# Tuning a minibinder against an Enterococcus DUF4325 protein

The target, a DUF4325 domain-containing protein from Enterococcus: MEERLYISELIKSDLAVSSEKASIVFNKLQKNLKLNVSTIIDFSGIKSLTTAFLNVAIGELYRYEKKDTLNKYISIDVSTLSKLQIDKVKMVMDNSRTKYNSELKKKIDEVTLHGETD

The starting binder, 66 residues long: SVQELRRRALRAAGAAEPEVQDHLRRALAELERRARRSPRARRRAMRKMRQLEQIMRDAYPEHNRQ

Predicted complex (target, then binder):
Amino acid sequence: MEERLYISELIKSDLAVSSEKASIVFNKLQKNLKLNVSTIIDFSGIKSLTTAFLNVAIGELYRYEKKDTLNKYISIDVSTLSKLQIDKVKMVMDNSRTKYNSELKKKIDEVTLHGETD
Amino acid sequence: SVQELRRRALRAAGAAEPEVQDHLRRALAELERRARRSPRARRRAMRKMRQLEQIMRDAYPEHNRQ
Repeated sequence: MEERLYISELIKSDLAVSSEKASIVFNKLQKNLKLNVSTIIDFSGIKSLTTAFLNVAIGELYRYEKKDTLNKYISIDVSTLSKLQIDKVKMVMDNSRTKYNSELKKKIDEVTLHGETD
Repeated sequence: SVQELRRRALRAAGAAEPEVQDHLRRALAELERRARRSPRARRRAMRKMRQLEQIMRDAYPEHNRQ
């Protein structure tokens, strides 16, 4: 099952810049993952795309899913992005994965090591 | 049992990347070692193992749906 997701239509704007609008995209992507629906993200019509938007819309998915699952079910139509925008997307995806793995390891250490007295 | 809690925590981390799973496995092994020191240490270790399971269940709610 596969869906092409037009970001401008979903957020009803050509400005992909706010966290509010990014949350709409995140919720849709998360829903499609839950239903085993593959998503092709289409940025046609988007005039501005910020890392702040991308961190919420896509980056937050790495909190809940591993890289291989996201790569299998989510793709981006790079023909709808400039080279600089492609670089932004890649940076956000790489940074988010690393960040959330580190956060979980810290939580494990906090439980394991904290309060150890005898 | 300590072994049942170990299995539950690792199962809850099934969606985690190998780096995280390996880290969790090492932490659980340390808690198992502590659990053998005394009955009090065993109770503390078991409490911590349940906390680790909950952290993984909170991180991967879709994987851990009943």

The site centers on a helical stretch of the target. Leu104, Ile108 and Val111 form a hydrophobic stripe, bordered by Arg97, Asn101, Lys105, Lys107, Asp109 and Thr112. The target's Tyr64, Lys66 and Lys67 lie toward one end, and its Glu116 toward the other. The binder lays its second and third helices along the stripe.

All structures and binding changes here are computed predictions, not measurements. Each trial mutates the working design, the best binder so far. Mutated residues always belong to the binder, and their contact partners to the target.

## Trial 1: Positions 11, 15 and 17

Arg11→Ala changes a first-helix residue with no lasting target contact. Ala15→Pro and Glu17→Asp fall in the following loop, where Ala15 grazes target Lys66. Glu17 rests against Lys66 and Arg97 and hydrogen-bonds to Asn101 and the Lys67 backbone.

These mutations yield a binder predicted to be equivalent to the working design, and are not kept. The shorter Asp17 trades the Lys66 and Lys67 contacts for a salt bridge with Arg97, perhaps an even exchange.

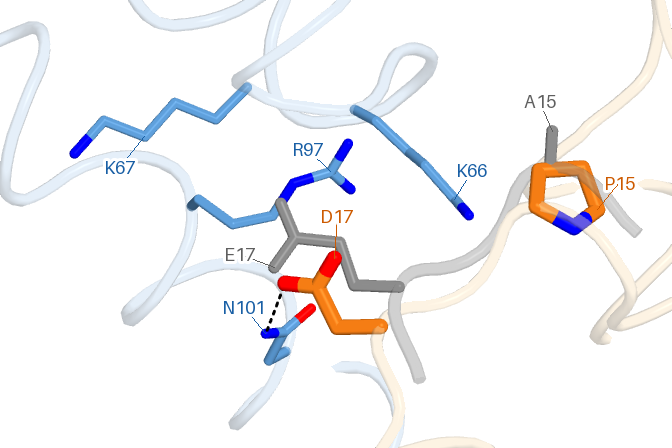
Glu17→Asp and Ala15→Pro near target Lys66, Arg97 and Asn101, with old side chains gray, new ones orange and target residues blue. Each close-up shows one of several predicted models, with close polar atoms joined by dashes; only those that persist from model to model count as bonds in the text.

## Trial 2: Positions 23, 48 and 60

The mutations are His23→Tyr, Lys48→Arg and Tyr60→Phe. Second-helix His23 touches target Lys105 and Ile108 and hydrogen-bonds to Asp109. Third-helix Lys48 touches Val111, pairs with Glu116 and bonds to the backbone of Thr112 and His114. Loop residue Tyr60 meets Tyr64 and Leu104.

The modelled complex is likely no different in strength, so the working design stays. Tyr23 adds packing against Asp109, while Arg48 keeps only Val111 and Phe60 only Leu104. Gains and losses may cancel.

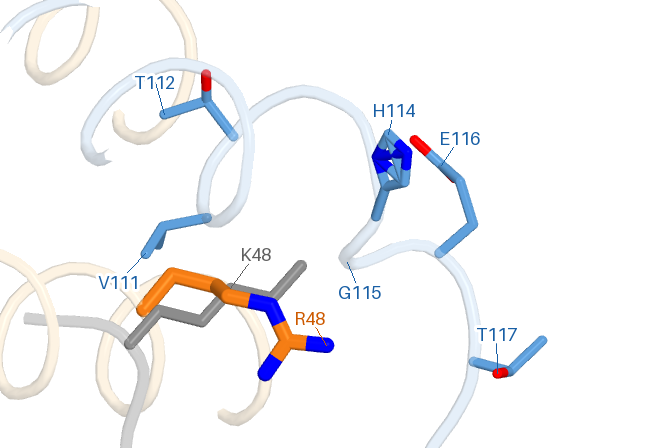
Lys48→Arg beside target Val111, Thr112, His114 and Glu116.

## Trial 3: Positions 16, 31 and 51

Ala16→Ser alters a loop residue that brushes target Lys66. Leu31→His and Gln51→Trp replace helical residues lying against Thr112 and Val111, respectively.

This variant is predicted to bind far less strongly and is dropped. It cannot be placed reliably on the target, so contacts offer no explanation. The bulky tryptophan or the polar histidine might disturb the fit.

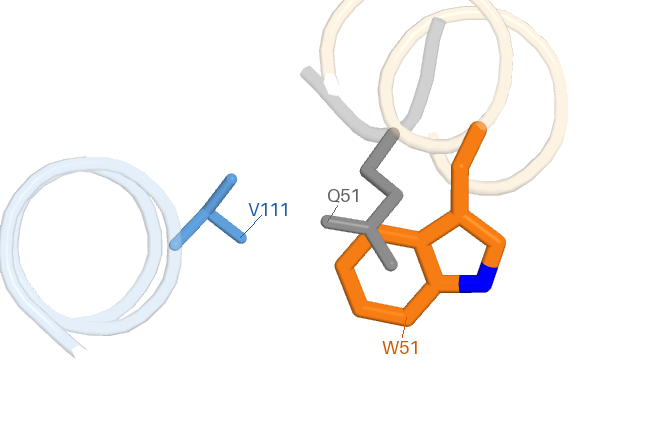
Gln51→Trp near target Val111, with the variant overlaid on the earlier design's pose.

## Trial 4: Positions 17, 34 and 60

Glu17→Asp and Tyr60→Phe return, now with Arg34→His. The binder's Arg34, in the second helix, forms a salt bridge with target Glu116 and bonds to the Thr112 backbone.

The predicted call is better, and this becomes the working design. Asp17 again pairs with Arg97 and bonds to Asn101, Phe60 sits on Leu104, and His34 hardly reaches Glu116. The old salt bridge therefore looks dispensable. Asp17 and Phe60 each appeared in a neutral trial, so the gain could come from His34 or from the combination.

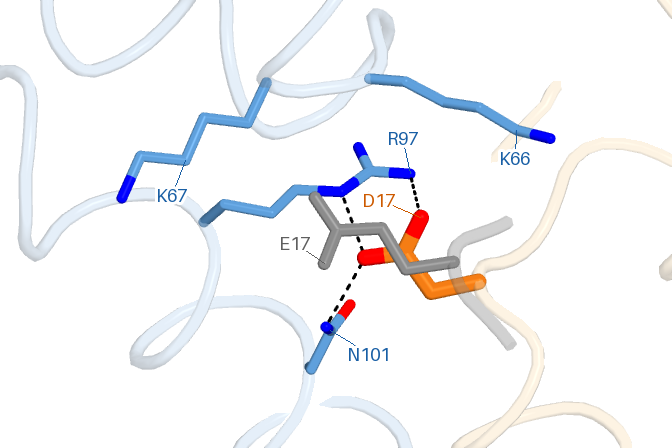
Glu17→Asp among target Lys66, Lys67, Arg97 and Asn101.

## Trial 5: Positions 23, 24 and 60

His23→Trp, Leu24→Tyr and Phe60→Trp enlarge residues along the stripe. His23 and Leu24 contact target Ile108, and Phe60 contacts Leu104.

It seems these mutations are inconsequential for predicted binding, and none is carried forward. Trp23 adds packing against Asp109, but the other rings find no new partners and binder Ala59 loses Leu104. Extra bulk alone apparently buys little.

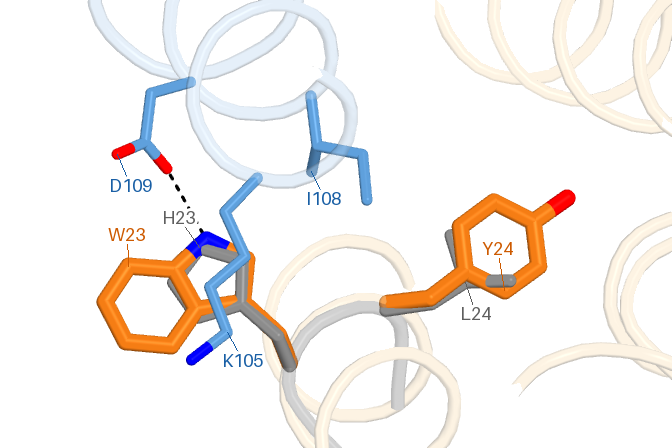
His23→Trp and Leu24→Tyr facing target Lys105, Ile108 and Asp109.

## Trial 6: Positions 17, 20 and 55

Asp17→Gln removes the charge paired with target Arg97. Val20→Thr puts a hydroxyl where the second helix meets Asn101 and Leu104, and Ile55→Tyr enlarges a third-helix contact with Lys107.

The variant shows much poorer predicted binding and is discarded. Gln17 only skims Lys67 and Asn101, although Thr20 bonds to Asn101 and Tyr55 reaches Leu104. Losing the salt bridge and adding polarity beside the stripe are both plausible costs.

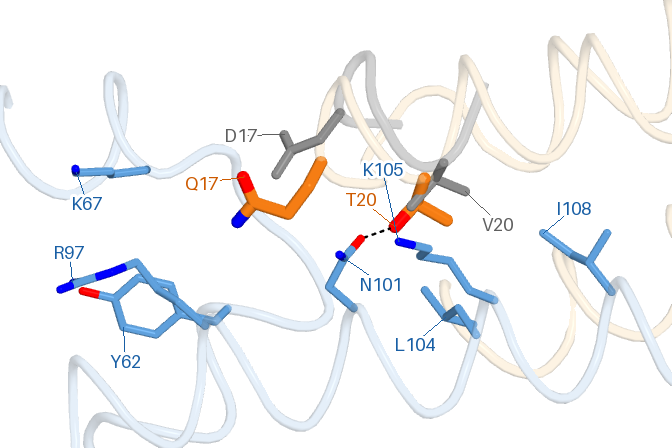
Val20→Thr and Asp17→Gln near target Lys67, Arg97, Asn101 and Leu104.

## Trial 7: Positions 49, 51 and 56

Met49→Leu, Gln51→Arg and Met56→Phe all fall in the third helix. Met49 has no regular partner, Gln51 touches target Val111, and Met56 touches Ile108.

Applied together, they yield a binder predicted to be tighter, which becomes the working design. Phe56 spans Leu104 and Ile108, Arg51 keeps Val111, and Leu49 stays off the interface. The ring's broader cover of the stripe is a likely reason, though it is not tested alone.

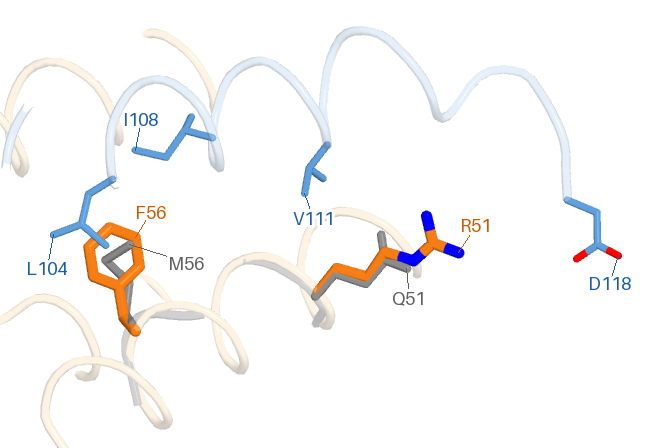
Met56→Phe and Gln51→Arg with target Leu104, Ile108, Val111 and Asp118.

## Trial 8: Positions 19, 27 and 55

Glu19→Asp shortens a second-helix residue that touches target Asn101 and pairs with Lys105. Ala27→Leu extends one that scarcely meets Ile108 and Thr112. Ile55→Tyr returns beside Lys107.

The modelled complex is likely looser, so the working design stands. Leu27 reaches Ile108, Asp109, Thr112 and Leu113, while Asp19 keeps Lys105 but loses Asn101. As Tyr55 reaches Leu104, binder Phe56 loses it, suggesting that added bulk can displace a useful contact.

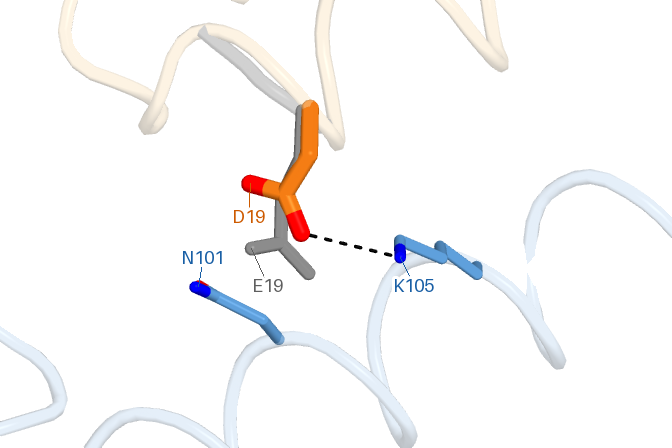
Glu19→Asp beside target Asn101 and Lys105.

## Trial 9: Positions 18, 23 and 62

The mutations are Pro18→Glu, His23→Tyr and Glu62→Asp. Pro18 opens the second helix without a stable target contact, His23 bonds to target Asp109, and loop residue Glu62 just grazes target Lys34.

The variant probably binds more strongly, by the prediction, and becomes the working design. Tyr23 keeps the Asp109 bond and adds packing there, while Asp62 forms a salt bridge with Lys34. Elsewhere, binder Gly14 bonds to Lys66, Asp17 bonds to the Lys67 backbone, and Glu19 pairs with Arg97.

Glu18 has no lasting partner, but replacing proline may let the neighboring loop settle differently. Tyr23 was also in the neutral second trial, so it cannot claim the gain alone.

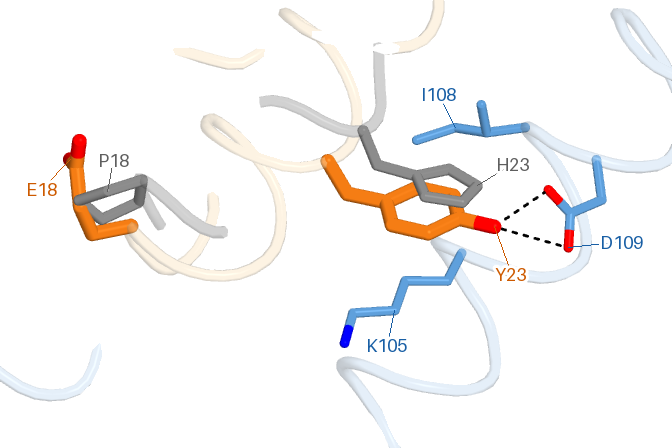
His23→Tyr and Pro18→Glu with target Lys105, Ile108 and Asp109.

## Trial 10: Positions 15, 56 and 60

Ala15→Asp changes a residue whose backbone now bonds to that of target Lys66. Phe56→Tyr adds a hydroxyl over Leu104 and Ile108, and Phe60→Val shrinks a residue now touching Tyr64 and Leu104.

The predicted call is far worse, and the set is rejected. Asp15 loses the backbone bond, Tyr56 loses Ile108, Val60 loses its hold on the target, and binder Asp62 parts from Lys34. Valine is probably too short, and the hydroxyl may suit the stripe poorly.

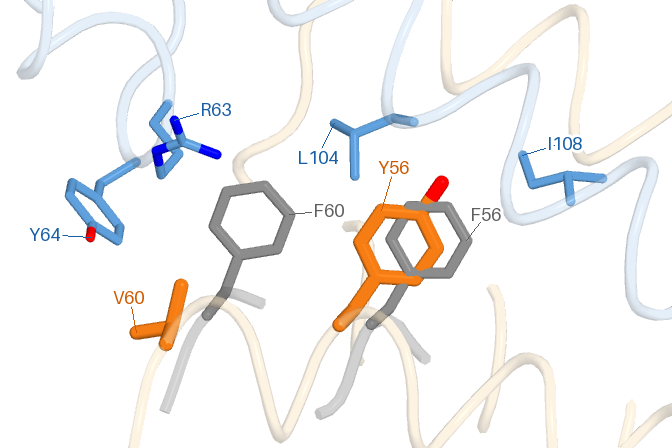
Phe56→Tyr and Phe60→Val near target Tyr64, Leu104 and Ile108.

## Trial 11: Positions 23, 56 and 60

Tyr23→His, Phe56→Val and Phe60→Tyr alter the aromatic residues around target Leu104 and Ile108.

These mutations seem unfavorable to predicted binding and are not kept. Val56 no longer engages the target, and His23 bonds to Asp109 without the extra packing. Tyr60 keeps the same partners. Thinner cover of the stripe is a likely cause.

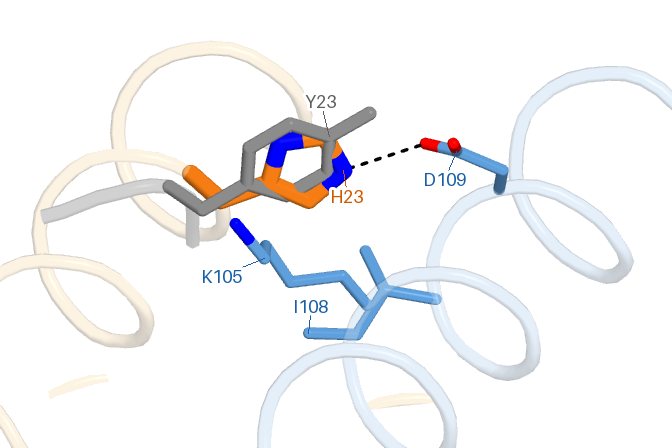
Tyr23→His opposite target Lys105, Ile108 and Asp109.

## Trial 12: Positions 17, 23 and 56

Asp17→Glu, Tyr23→His and Phe56→Met restore starting residues. Asp17 currently bonds to target Asn101 and the Lys67 backbone, Tyr23 lies against Asp109, and Phe56 covers Leu104 and Ile108.

The variant shows poorer predicted binding and is set aside. Glu17 touches more of the target but lacks the Asn101 hydrogen bond, Met56 misses Leu104, and His23 packs less widely. Binder Glu19 also loses Arg97. Any of these could contribute.

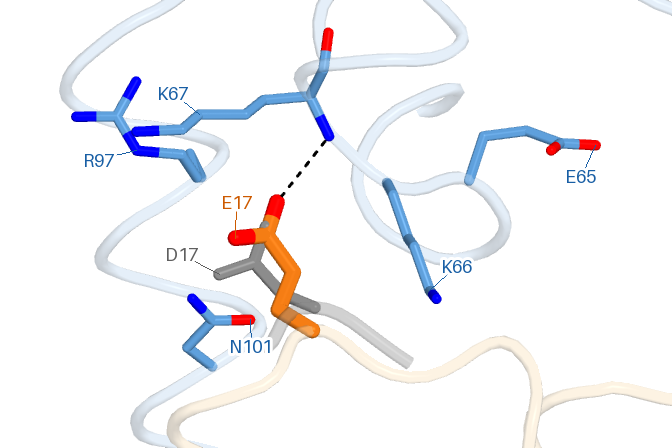
Asp17→Glu among target Lys66, Lys67, Arg97 and Asn101.

## Trial 13: Positions 23, 60 and 62

Tyr23→His, Phe60→Tyr and Asp62→Glu are also reversions, at contacts with target Asp109, Leu104 and Lys34, respectively.

They yield a binder predicted to be looser, leaving the working design in place. Tyr60 and Glu62 keep their predecessors' partners. His23 gives up packing against Asp109 and binder Gly14 loses its Lys66 bond, modest changes that may only partly explain the result.

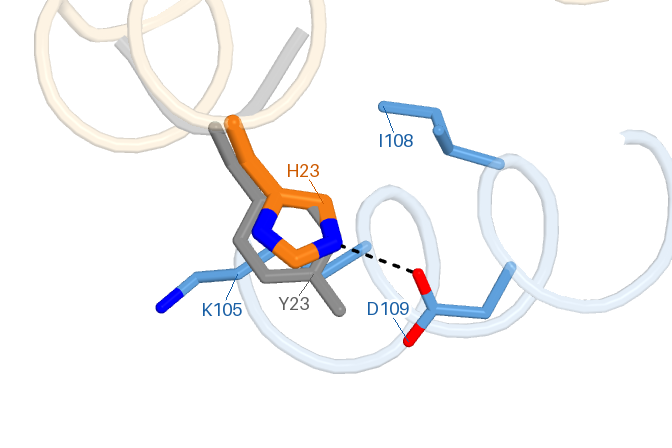
Tyr23→His next to target Lys105, Ile108 and Asp109.

## Trial 14: Positions 14, 17 and 60

Gly14→Ala adds a methyl group where the binder's backbone bonds to target Lys66. It comes with Asp17→Glu at the Asn101 contact and Phe60→Tyr beside Tyr64 and Leu104.

The modelled complex is likely looser, and the mutations are dropped. Ala14 loses the Lys66 bond and Glu17 again lacks the Asn101 bond, while Tyr60 keeps the same partners. The loop may need glycine's flexibility and aspartate's shorter reach in its present arrangement.

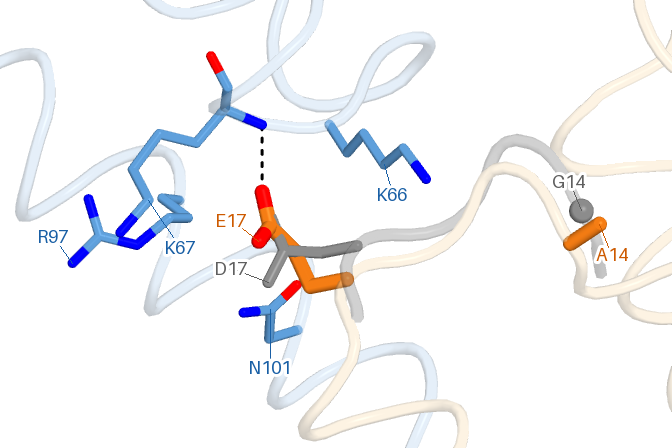
Asp17→Glu and Gly14→Ala near target Lys66, Lys67, Arg97 and Asn101.

## Trial 15: Positions 15, 20 and 22

The mutations are Ala15→Glu, Val20→Ile and Asp22→Pro. Ala15 bonds to the target's Lys66 backbone, Val20 sits against Asn101 and Leu104, and second-helix Asp22 has no consistent partner.

This variant is expected to bind less strongly and is not adopted. Ile20 adds Lys105, but the loop's backbone bonds to Lys66 vanish. Binder Glu18 takes over Arg97 from Glu19 and approaches the like-charged target Asp68. Proline may distort the helix and shift the adjoining loop.

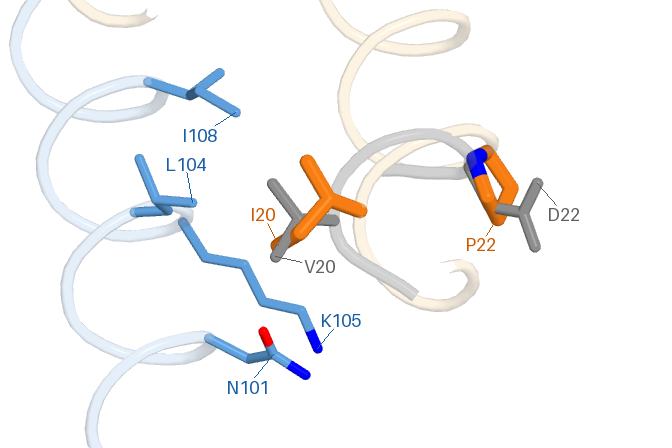
Val20→Ile and Asp22→Pro with target Asn101, Leu104, Lys105 and Ile108.

## Trial 16: Positions 15, 19 and 31

Ala15→Ser revisits the target Lys66 contact. Glu19→Gly removes a side chain engaging Arg97, Asn101 and Lys105, and Leu31→Gly removes one resting on Thr112.

The predicted call is worse, so the working design is retained. Ser15 loses the backbone bond, Gly19 only brushes Lys105, and Gly31 loses Thr112. Beyond the missing contacts, the glycines probably destabilize the second helix.

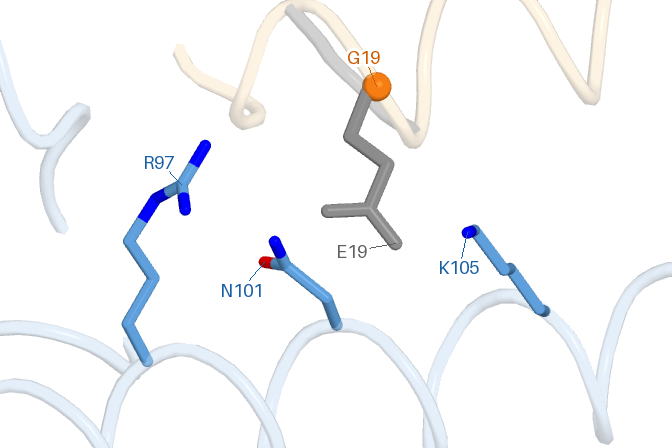
Glu19→Gly beside target Arg97, Asn101 and Lys105.

## The resulting design

The best design overall comes from trial 9: SVQELRRRALRAAGAADEEVQDYLRRALAELERHARRSPRARRRAMRKLRRLEQIFRDAFPDHNRQ

It carries Glu17→Asp, Arg34→His and Tyr60→Phe from trial 4; Met49→Leu, Gln51→Arg and Met56→Phe from trial 7; and Pro18→Glu, His23→Tyr and Glu62→Asp from trial 9. It is predicted to bind far better than the start, with a confidently modelled interface.

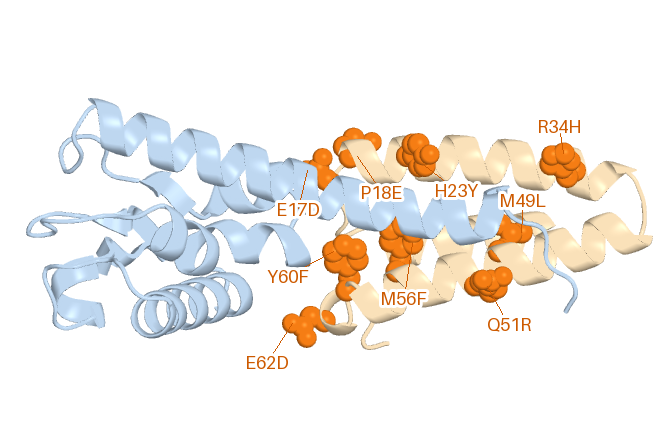
The final complex, with the target pale blue, the binder pale orange and side chains that differ from the start as orange spheres.

## What this target wants

Every trial changed several residues, so preferences at single positions are inferences.

The predictions favor hydrophobic cover for target Leu104, Ile108 and Val111. Binder Val20, Leu24 and Leu52 supply it, together with phenylalanines at 56 and 60. At the edges, binder Leu31 meets Thr112, Ile55 meets Lys107, and Tyr23 combines ring packing with a hydrogen bond to Asp109.

Around that core, they favor acidic side chains of suitable length: binder Asp17 for target Asn101 and the Lys67 backbone, Glu19 for Arg97 and Lys105, and Asp62 for Lys34. They also favor small residues at binder positions 14 and 15, whose backbone bonds to target Lys66.

The changes to avoid are those seen in variants predicted to be weaker: valine at binder position 56 or 60, a hydroxyl at 20 or 56, tyrosine at 55, loss of the acid at 17 or 19, and proline or glycine within the second helix. More contact does not reliably help, since several larger side chains reach new partners with no gain in predicted binding.